Scientist: The target is flavodoxin from Enterobacter agglomerans: MATIGIFFGSDTGQTRKVAKLIHQKLDGIADAPLDVRRATREQFLSYPVLLLGTPTLGDGELPGVEAGSQYDSWQEFTNTLSEADLTGKTVALFGLGDQLNYSKNFVSAMRILYDLVIARGACVVGNWPREGYKFSFSAALLENNEFVGLPLDQENQYDLTEERIDSWLEKLKPAVL

The starting minibinder is: FEEYYRRLVNAESLEDFRQTFADIFAKHMGEGADSQEDADDPIAYALNKLRQRAFIEWKRRRQ

The two are predicted to dock like this:
Amino acid sequence: MATIGIFFGSDTGQTRKVAKLIHQKLDGIADAPLDVRRATREQFLSYPVLLLGTPTLGDGELPGVEAGSQYDSWQEFTNTLSEADLTGKTVALFGLGDQLNYSKNFVSAMRILYDLVIARGACVVGNWPREGYKFSFSAALLENNEFVGLPLDQENQYDLTEERIDSWLEKLKPAVL
Amino acid sequence: FEEYYRRLVNAESLEDFRQTFADIFAKHMGEGADSQEDADDPIAYALNKLRQRAFIEWKRRRQ
């Protein structure tokens, strides 16, 4: 079992694609990504380091049936987690959004995951600067103008995805050694 | 795709919405196709984007 677990929720398959790319770049340090629609609580809790990915739906929501997803996802999976479940774990977040067409909620679901894992005892790393994005609002921005995790835009900035992932993973190295 | 949008926004329930989309997706991608497994297929992608737009409108009509 690897030190890093990668877990993602998806709606159109793009987050799955990004999760696979992240896994590939970690070159054996992480296990293959798991879709939370098929993951168990026991699998999730078995890793000391978690990389968590999500798209943002409609009104800034996590994917799940009530948000219009075809299958269970983060909304349903997070109900299996209890307080203190993530104590001692290091978490890094990545989020997919469309900064132009859904500018009012750019990667806002990443903040929902952030709040959830903090409330359950996790230490979150991998904040990312605001520069390079254009949007009207994101709940994922903290007061210091950094996102709680890595924002990726496969619709409008797909050519930047790989280099953003490379840079983000380099910043995470101290936490995943 | 206008007809698909119309069928989705007129769904009678969330379950009807989900089944209607599953039927549409299967027509183009094959019976039993998983709408989250073929992100690179341009038809699958377009259908998923249509579903996302239709769901926003479907939900709005119920407010």

Colleague: All structures and outcomes here are computed predictions, untested by experiment.

Scientist: The first round is A39G, in the binder's loop, where Ala39 rests against target Gly13. What happens?

Colleague: Predicted binding is unchanged, so the starting design remains the baseline. Glycine only grazes target Thr12, suggesting that the methyl contact adds little.

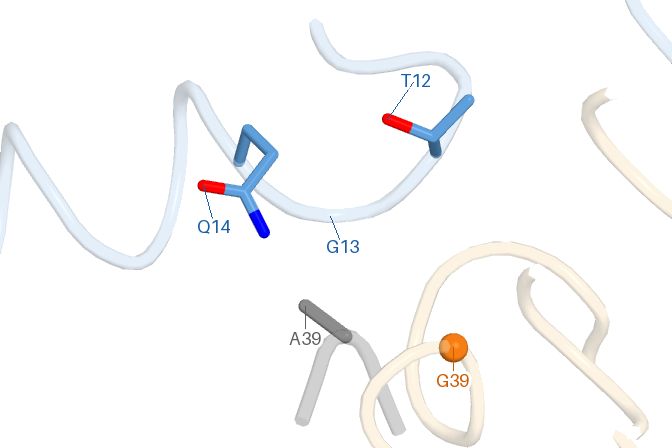
A39G near target Thr12, Gly13 and Gln14, with the old side chain gray, the new one orange and target residues blue. Throughout, dashed lines are the polar contacts of just the one model drawn; the text goes by what most predictions agree on, which may be fewer bonds.

Scientist: What about Q36E with Q52E? Loop residue Gln36 hydrogen-bonds to target Ser10, Arg16 and Arg37, and Gln52, in helix 3, to target Asp11.

Colleague: Predicted binding stays about level. Both glutamates sit near the negative Asp11, while binder Lys49 gains a salt bridge to target Glu155, perhaps offsetting some repulsion.

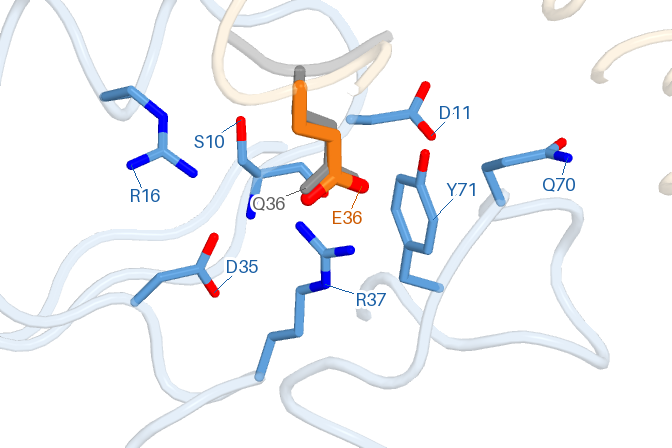
Q36E among target Ser10, Asp11, Arg16, Asp35 and Tyr71.

Scientist: And R53I? Arg53, in helix 3, only brushes target Tyr102.

Colleague: No real change is predicted. Isoleucine is just as peripheral, which probably explains it.

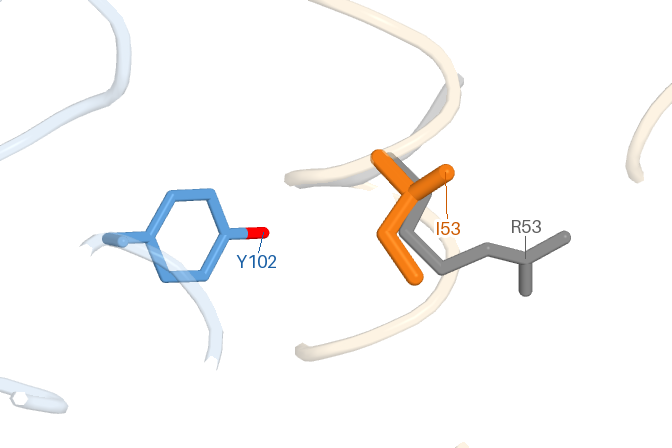
R53I beside target Tyr102.

Scientist: Next, Q36I replaces that hydrogen-bonding loop glutamine, and K59R replaces a helix 3 lysine paired with target Asp59 and Glu61.

Colleague: Predicted binding is stronger, and this becomes the baseline. Ile36 lies against target Gln70 and Tyr71, its backbone hydrogen-bonding to the latter. Arg59 keeps both salt bridges and adds a hydrogen bond to the backbone of target Glu66. Either substitution could be responsible.

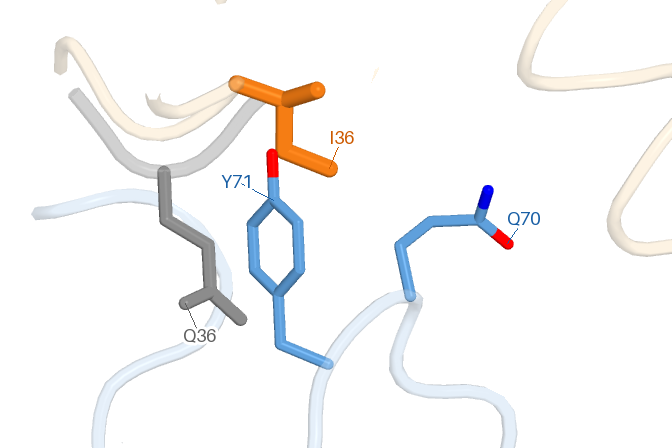
Q36I near target Gln70 and Tyr71, with the old binder overlaid on the new pose.

Scientist: How about S35P with A46L? Ser35, in the loop, skims target Arg37 and Tyr71, while Ala46, in helix 3, has no lasting contact.

Colleague: The pair leaves predicted binding about the same and is not kept. Pro35 settles against Tyr71, Leu46 finds no steady partner, and binder Asp40 loses its salt bridge to target Lys17.

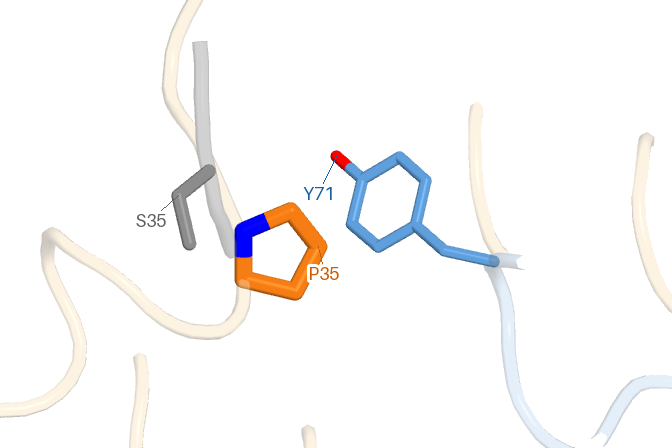
S35P beside target Tyr71, with the old binder overlaid.

Scientist: Then R51T with R59Y, both in helix 3? Arg51 forms a salt bridge with target Asp11 and hydrogen-bonds to the backbones of Asp11 and Gly68. Arg59 holds target Asp59, Glu61 and Glu66.

Colleague: Binding is predicted to be far weaker, and the binder cannot be placed reliably. Removing two positive charges from an acidic surface is a likely cause, though their effects cannot be separated.

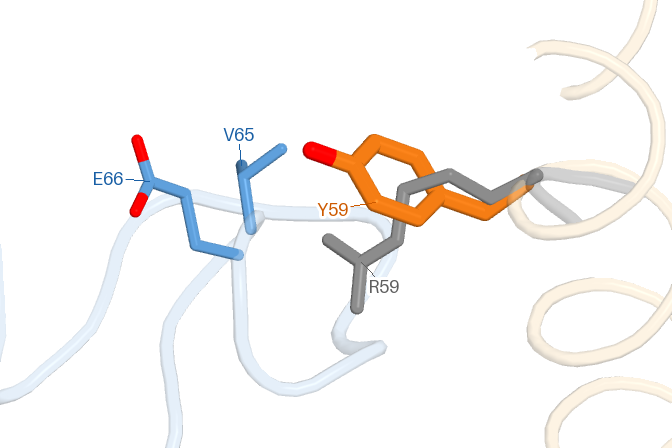
R59Y near target Val65 and Glu66, with the old binder overlaid.

Scientist: What does S35P do alone, replacing the serine that skims target Arg37 and Tyr71?

Colleague: It strengthens predicted binding and joins the baseline. Proline again meets Tyr71 and may stiffen the loop, while binder Asn48 gains a hydrogen bond to the backbone of target Thr12. A46L apparently masked the benefit earlier.

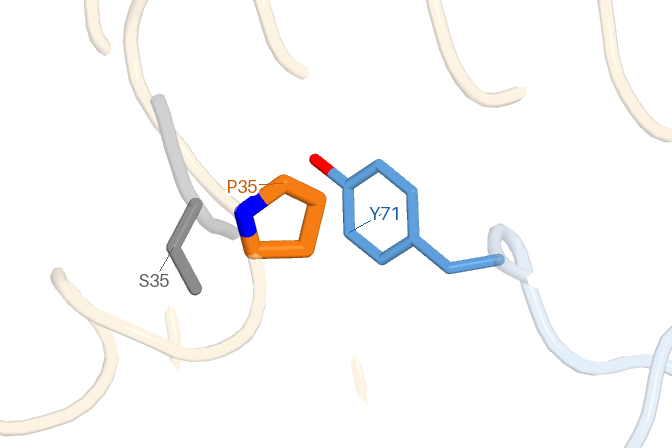
S35P and target Tyr71, with the old binder overlaid.

Scientist: F55G removes a helix 3 ring lying against target Ala67 and Gly68. What follows?

Colleague: Much weaker predicted binding, with no dependable placement of the binder. Glycine probably costs both packing surface and helix stability.

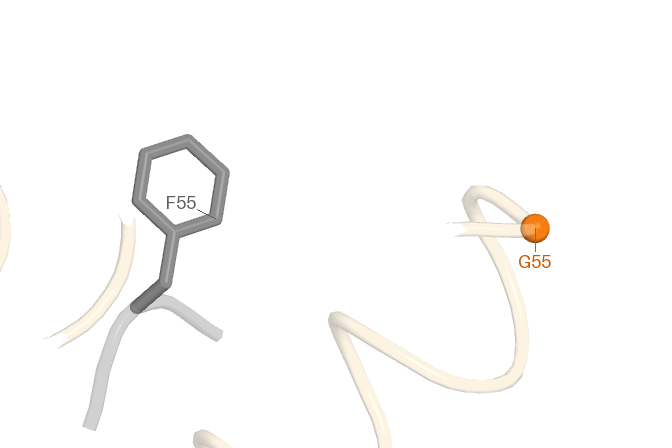
F55G with the old binder overlaid and no target residue close enough to draw.

Scientist: And Y45N? Tyr45, in helix 3, touches target Thr12 and Gln14 and hydrogen-bonds to Glu155.

Colleague: Predicted binding holds steady. Asparagine makes no consistent contact, so the ring seems dispensable here, although the baseline retains it.

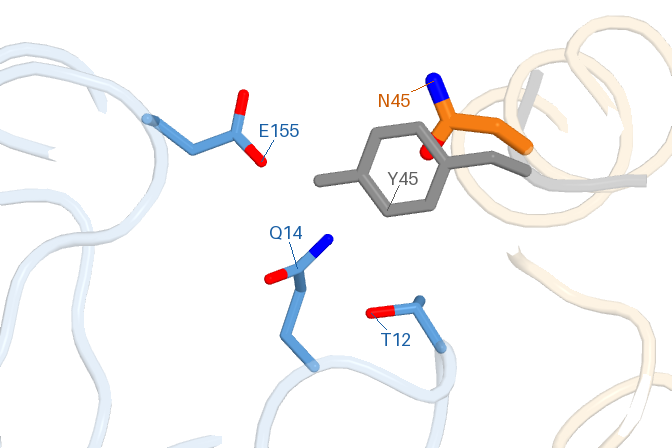
Y45N near target Thr12, Gln14 and Glu155.

Scientist: In the loop, Glu37 leans on target Arg16 and forms salt bridges with target Arg37 and Arg38. What does E37S do?

Colleague: It weakens predicted binding. Serine scarcely reaches Arg16, the bridges disappear, and binder Ile36 loses packing too. This basic patch probably prefers a long, acidic side chain.

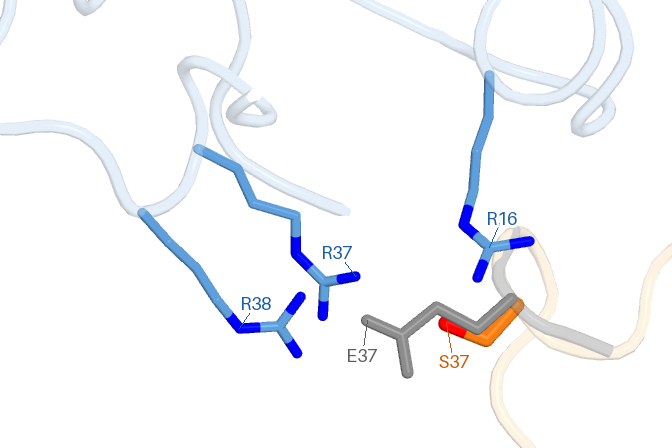
E37S facing target Arg16, Arg37 and Arg38.

Scientist: Next door is I36T. Ile36 now nestles against target Ser10, Arg16 and Tyr71.

Colleague: Predicted binding is comparable, so isoleucine stays. Threonine touches target Ser10, Asp11 and Tyr71, and its backbone hydrogen-bonds to Ser10, Gly13 and Arg16. Polar contacts may compensate for the smaller nonpolar surface.

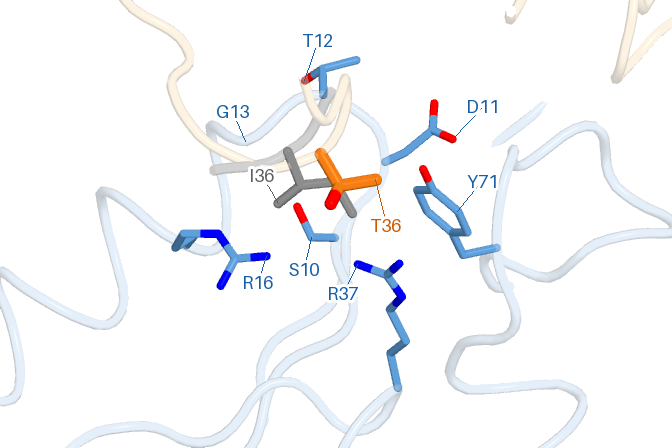
I36T among target Ser10, Asp11, Gly13, Arg16 and Tyr71.

Scientist: Suppose A39G accompanies F55V? Ala39 now just grazes target Thr12 and Gly13, while Phe55 covers target Ala67 and Gly68.

Colleague: Predicted binding is slightly weaker. Gly39 hardly meets the target, and Val55 keeps only Gly68. Reduced coverage could explain the dip, but the loop glycine may contribute.

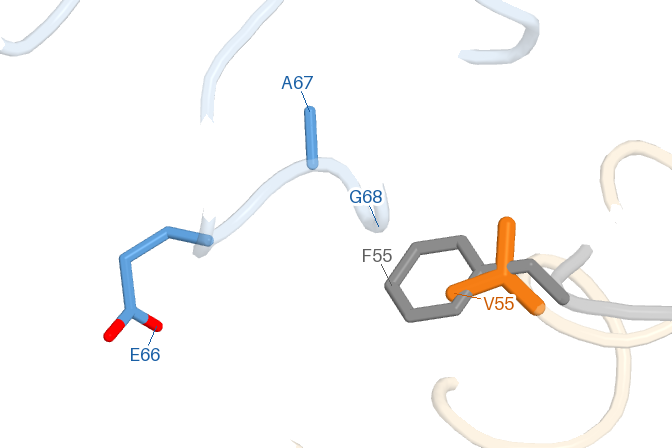
F55V beside target Glu66, Ala67 and Gly68.

Scientist: What about A39H, at that same light contact with target Thr12 and Gly13?

Colleague: Weaker binding is predicted. Histidine merely brushes Thr12, and binder Asn48 loses its hydrogen bond there. The added bulk may shift the loop.

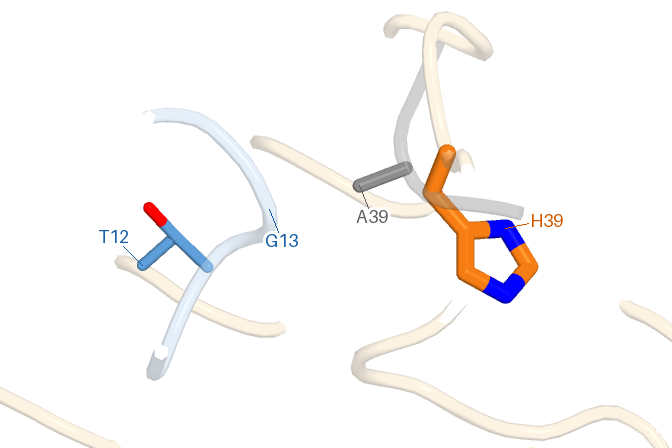
A39H near target Thr12 and Gly13.

Scientist: Ile56, in helix 3, sits against target Gly58 and Tyr102. How does I56W fare?

Colleague: It makes little difference to predicted binding. Tryptophan trades Tyr102 for target Asp59, which loses its salt bridge to binder Arg59. The gains and losses may cancel.

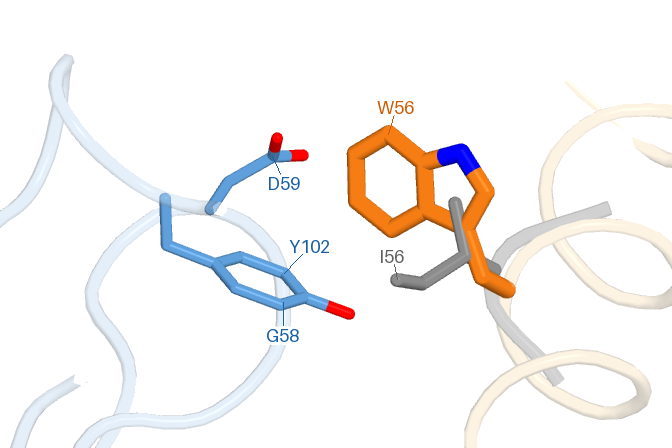
I56W with target Gly58, Asp59 and Tyr102.

Scientist: Now A33V with A39G, both in the loop. Ala33 has no stable contact, and Ala39 skims target Thr12 and Gly13.

Colleague: Together they give weaker predicted binding. Neither new residue engages firmly, and binder Asn48 and Gln52 each lose a contact with Thr12. An altered loop shape is plausible, but neither substitution can be singled out.

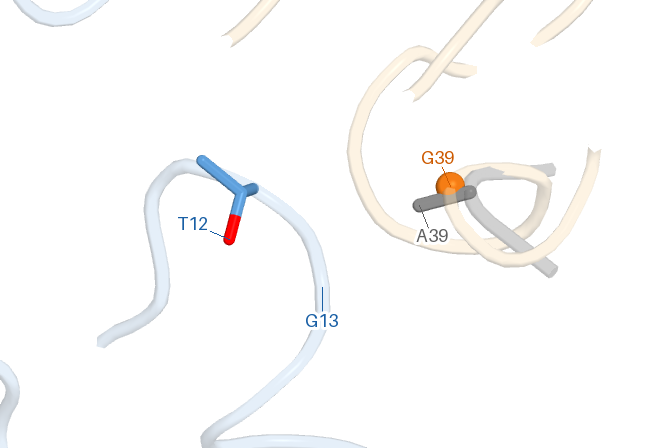
A39G beside target Thr12 and Gly13.

Scientist: And I56E, replacing the isoleucine against target Gly58 and Tyr102?

Colleague: Predicted binding is slightly stronger, and the substitution enters the baseline. Glutamate both touches Tyr102 and hydrogen-bonds to it, which probably suits a partly polar aromatic partner.

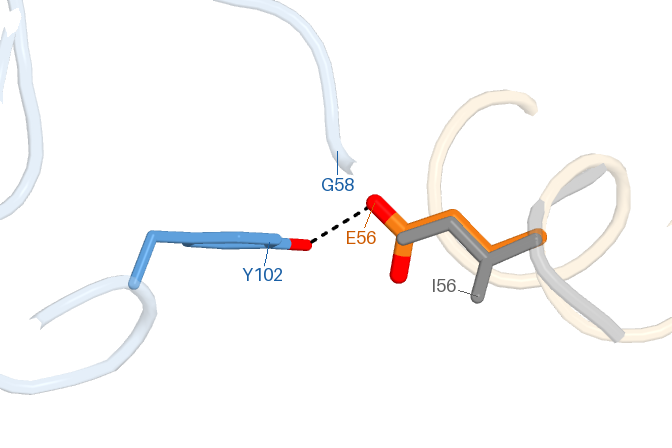
I56E near target Gly58 and Tyr102.

Scientist: In helix 2, Arg18 touches target Val65 and hydrogen-bonds with Gln70. What comes of R18S?

Colleague: Essentially the same predicted binding, so arginine stays. Serine still bonds to Gln70 through its backbone and side chain, which may be enough.

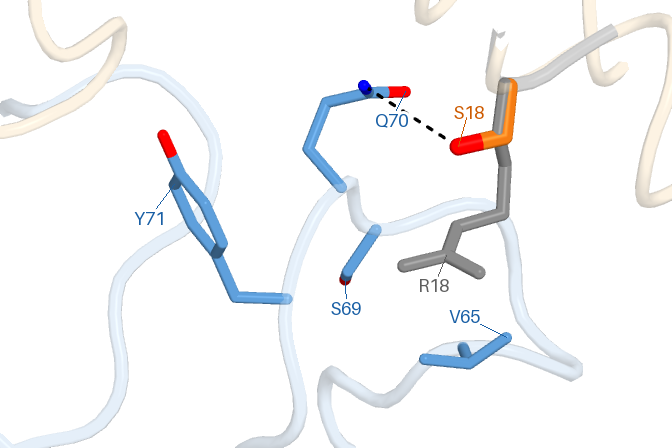
R18S near target Val65, Ser69, Gln70 and Tyr71.

Scientist: How about N48D? Asn48, in helix 3, rests on target Thr12 and hydrogen-bonds to its backbone.

Colleague: Predicted binding becomes far weaker. Aspartate still touches Thr12 but loses the bond, and binder Glu37 loses its bridge to target Arg37. That hydrogen bond also vanishes harmlessly with Y45N, so the likelier cause is the new negative charge near target Asp11.

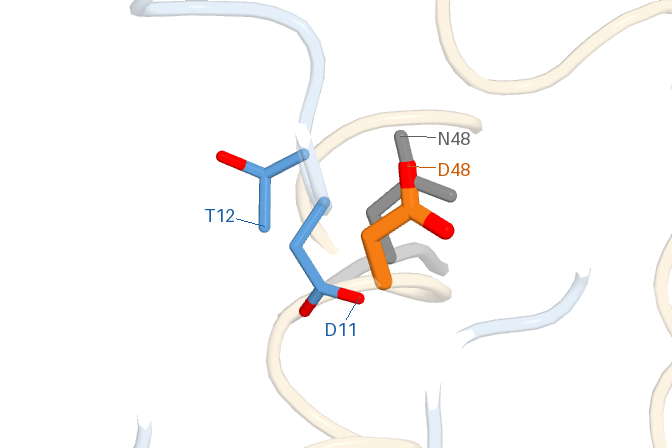
N48D beside target Asp11 and Thr12.

Scientist: And R59K? Binder Arg59 pairs with target Asp59 and Glu61 and bonds to the backbone of Glu66.

Colleague: Predicted binding barely moves, and arginine remains. Lysine keeps both salt bridges without the backbone bond, so charge seems to be what matters. That hints that Q36I supplies most of the earlier joint gain.

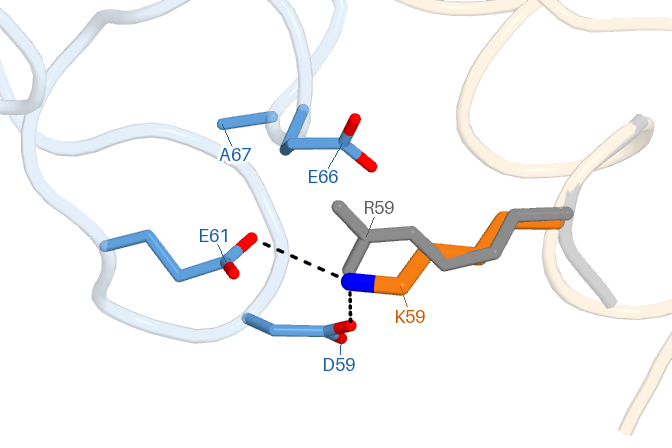
R59K with target Asp59, Glu61, Glu66 and Ala67.

Scientist: Which design comes out best overall?

Colleague: The one carrying S35P, Q36I, I56E and K59R. Its interface is modelled with confidence, and its predicted binding is far stronger than at the start. Its sequence is: FEEYYRRLVNAESLEDFRQTFADIFAKHMGEGADPIEDADDPIAYALNKLRQRAFEEWRRRRQ

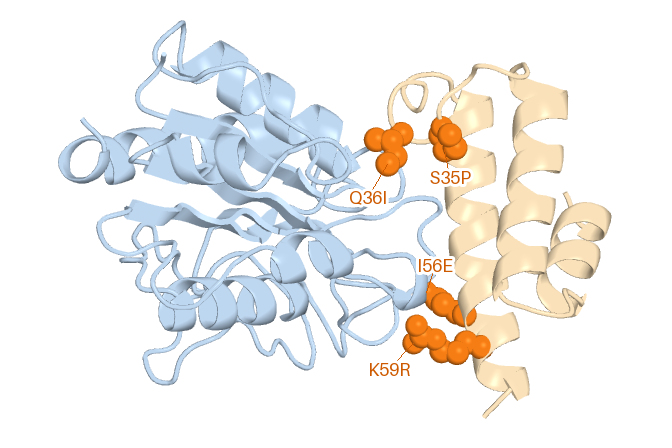
The final complex, with the target pale blue, the binder pale orange and side chains that differ from the start as orange spheres.

Scientist: So what does this target want from a binder?

Colleague: The predictions favor charge matched to each patch. In the binder's loop, that means Glu37 facing target Arg37 and Arg38. Beside it, they favor Pro35 against target Tyr71, isoleucine or threonine at 36, and alanine over histidine at 39.

Along helix 3, they favor neutral Asn48 at target Thr12, a large nonpolar side chain such as Phe55 over target Ala67 and Gly68, and, slightly, Glu56 at target Tyr102. Arg51 faces target Asp11, and either arginine or lysine at 59 suits target Asp59 and Glu61, though the evidence that those two charges matter comes from their joint removal.

Binder positions 18, 45 and 53 tolerate the substitutions tried. The predictions argue most strongly against aspartate at 48, glycine at 55 and losing both positive charges at 51 and 59, and also against serine at 37 and pairing A33V with A39G.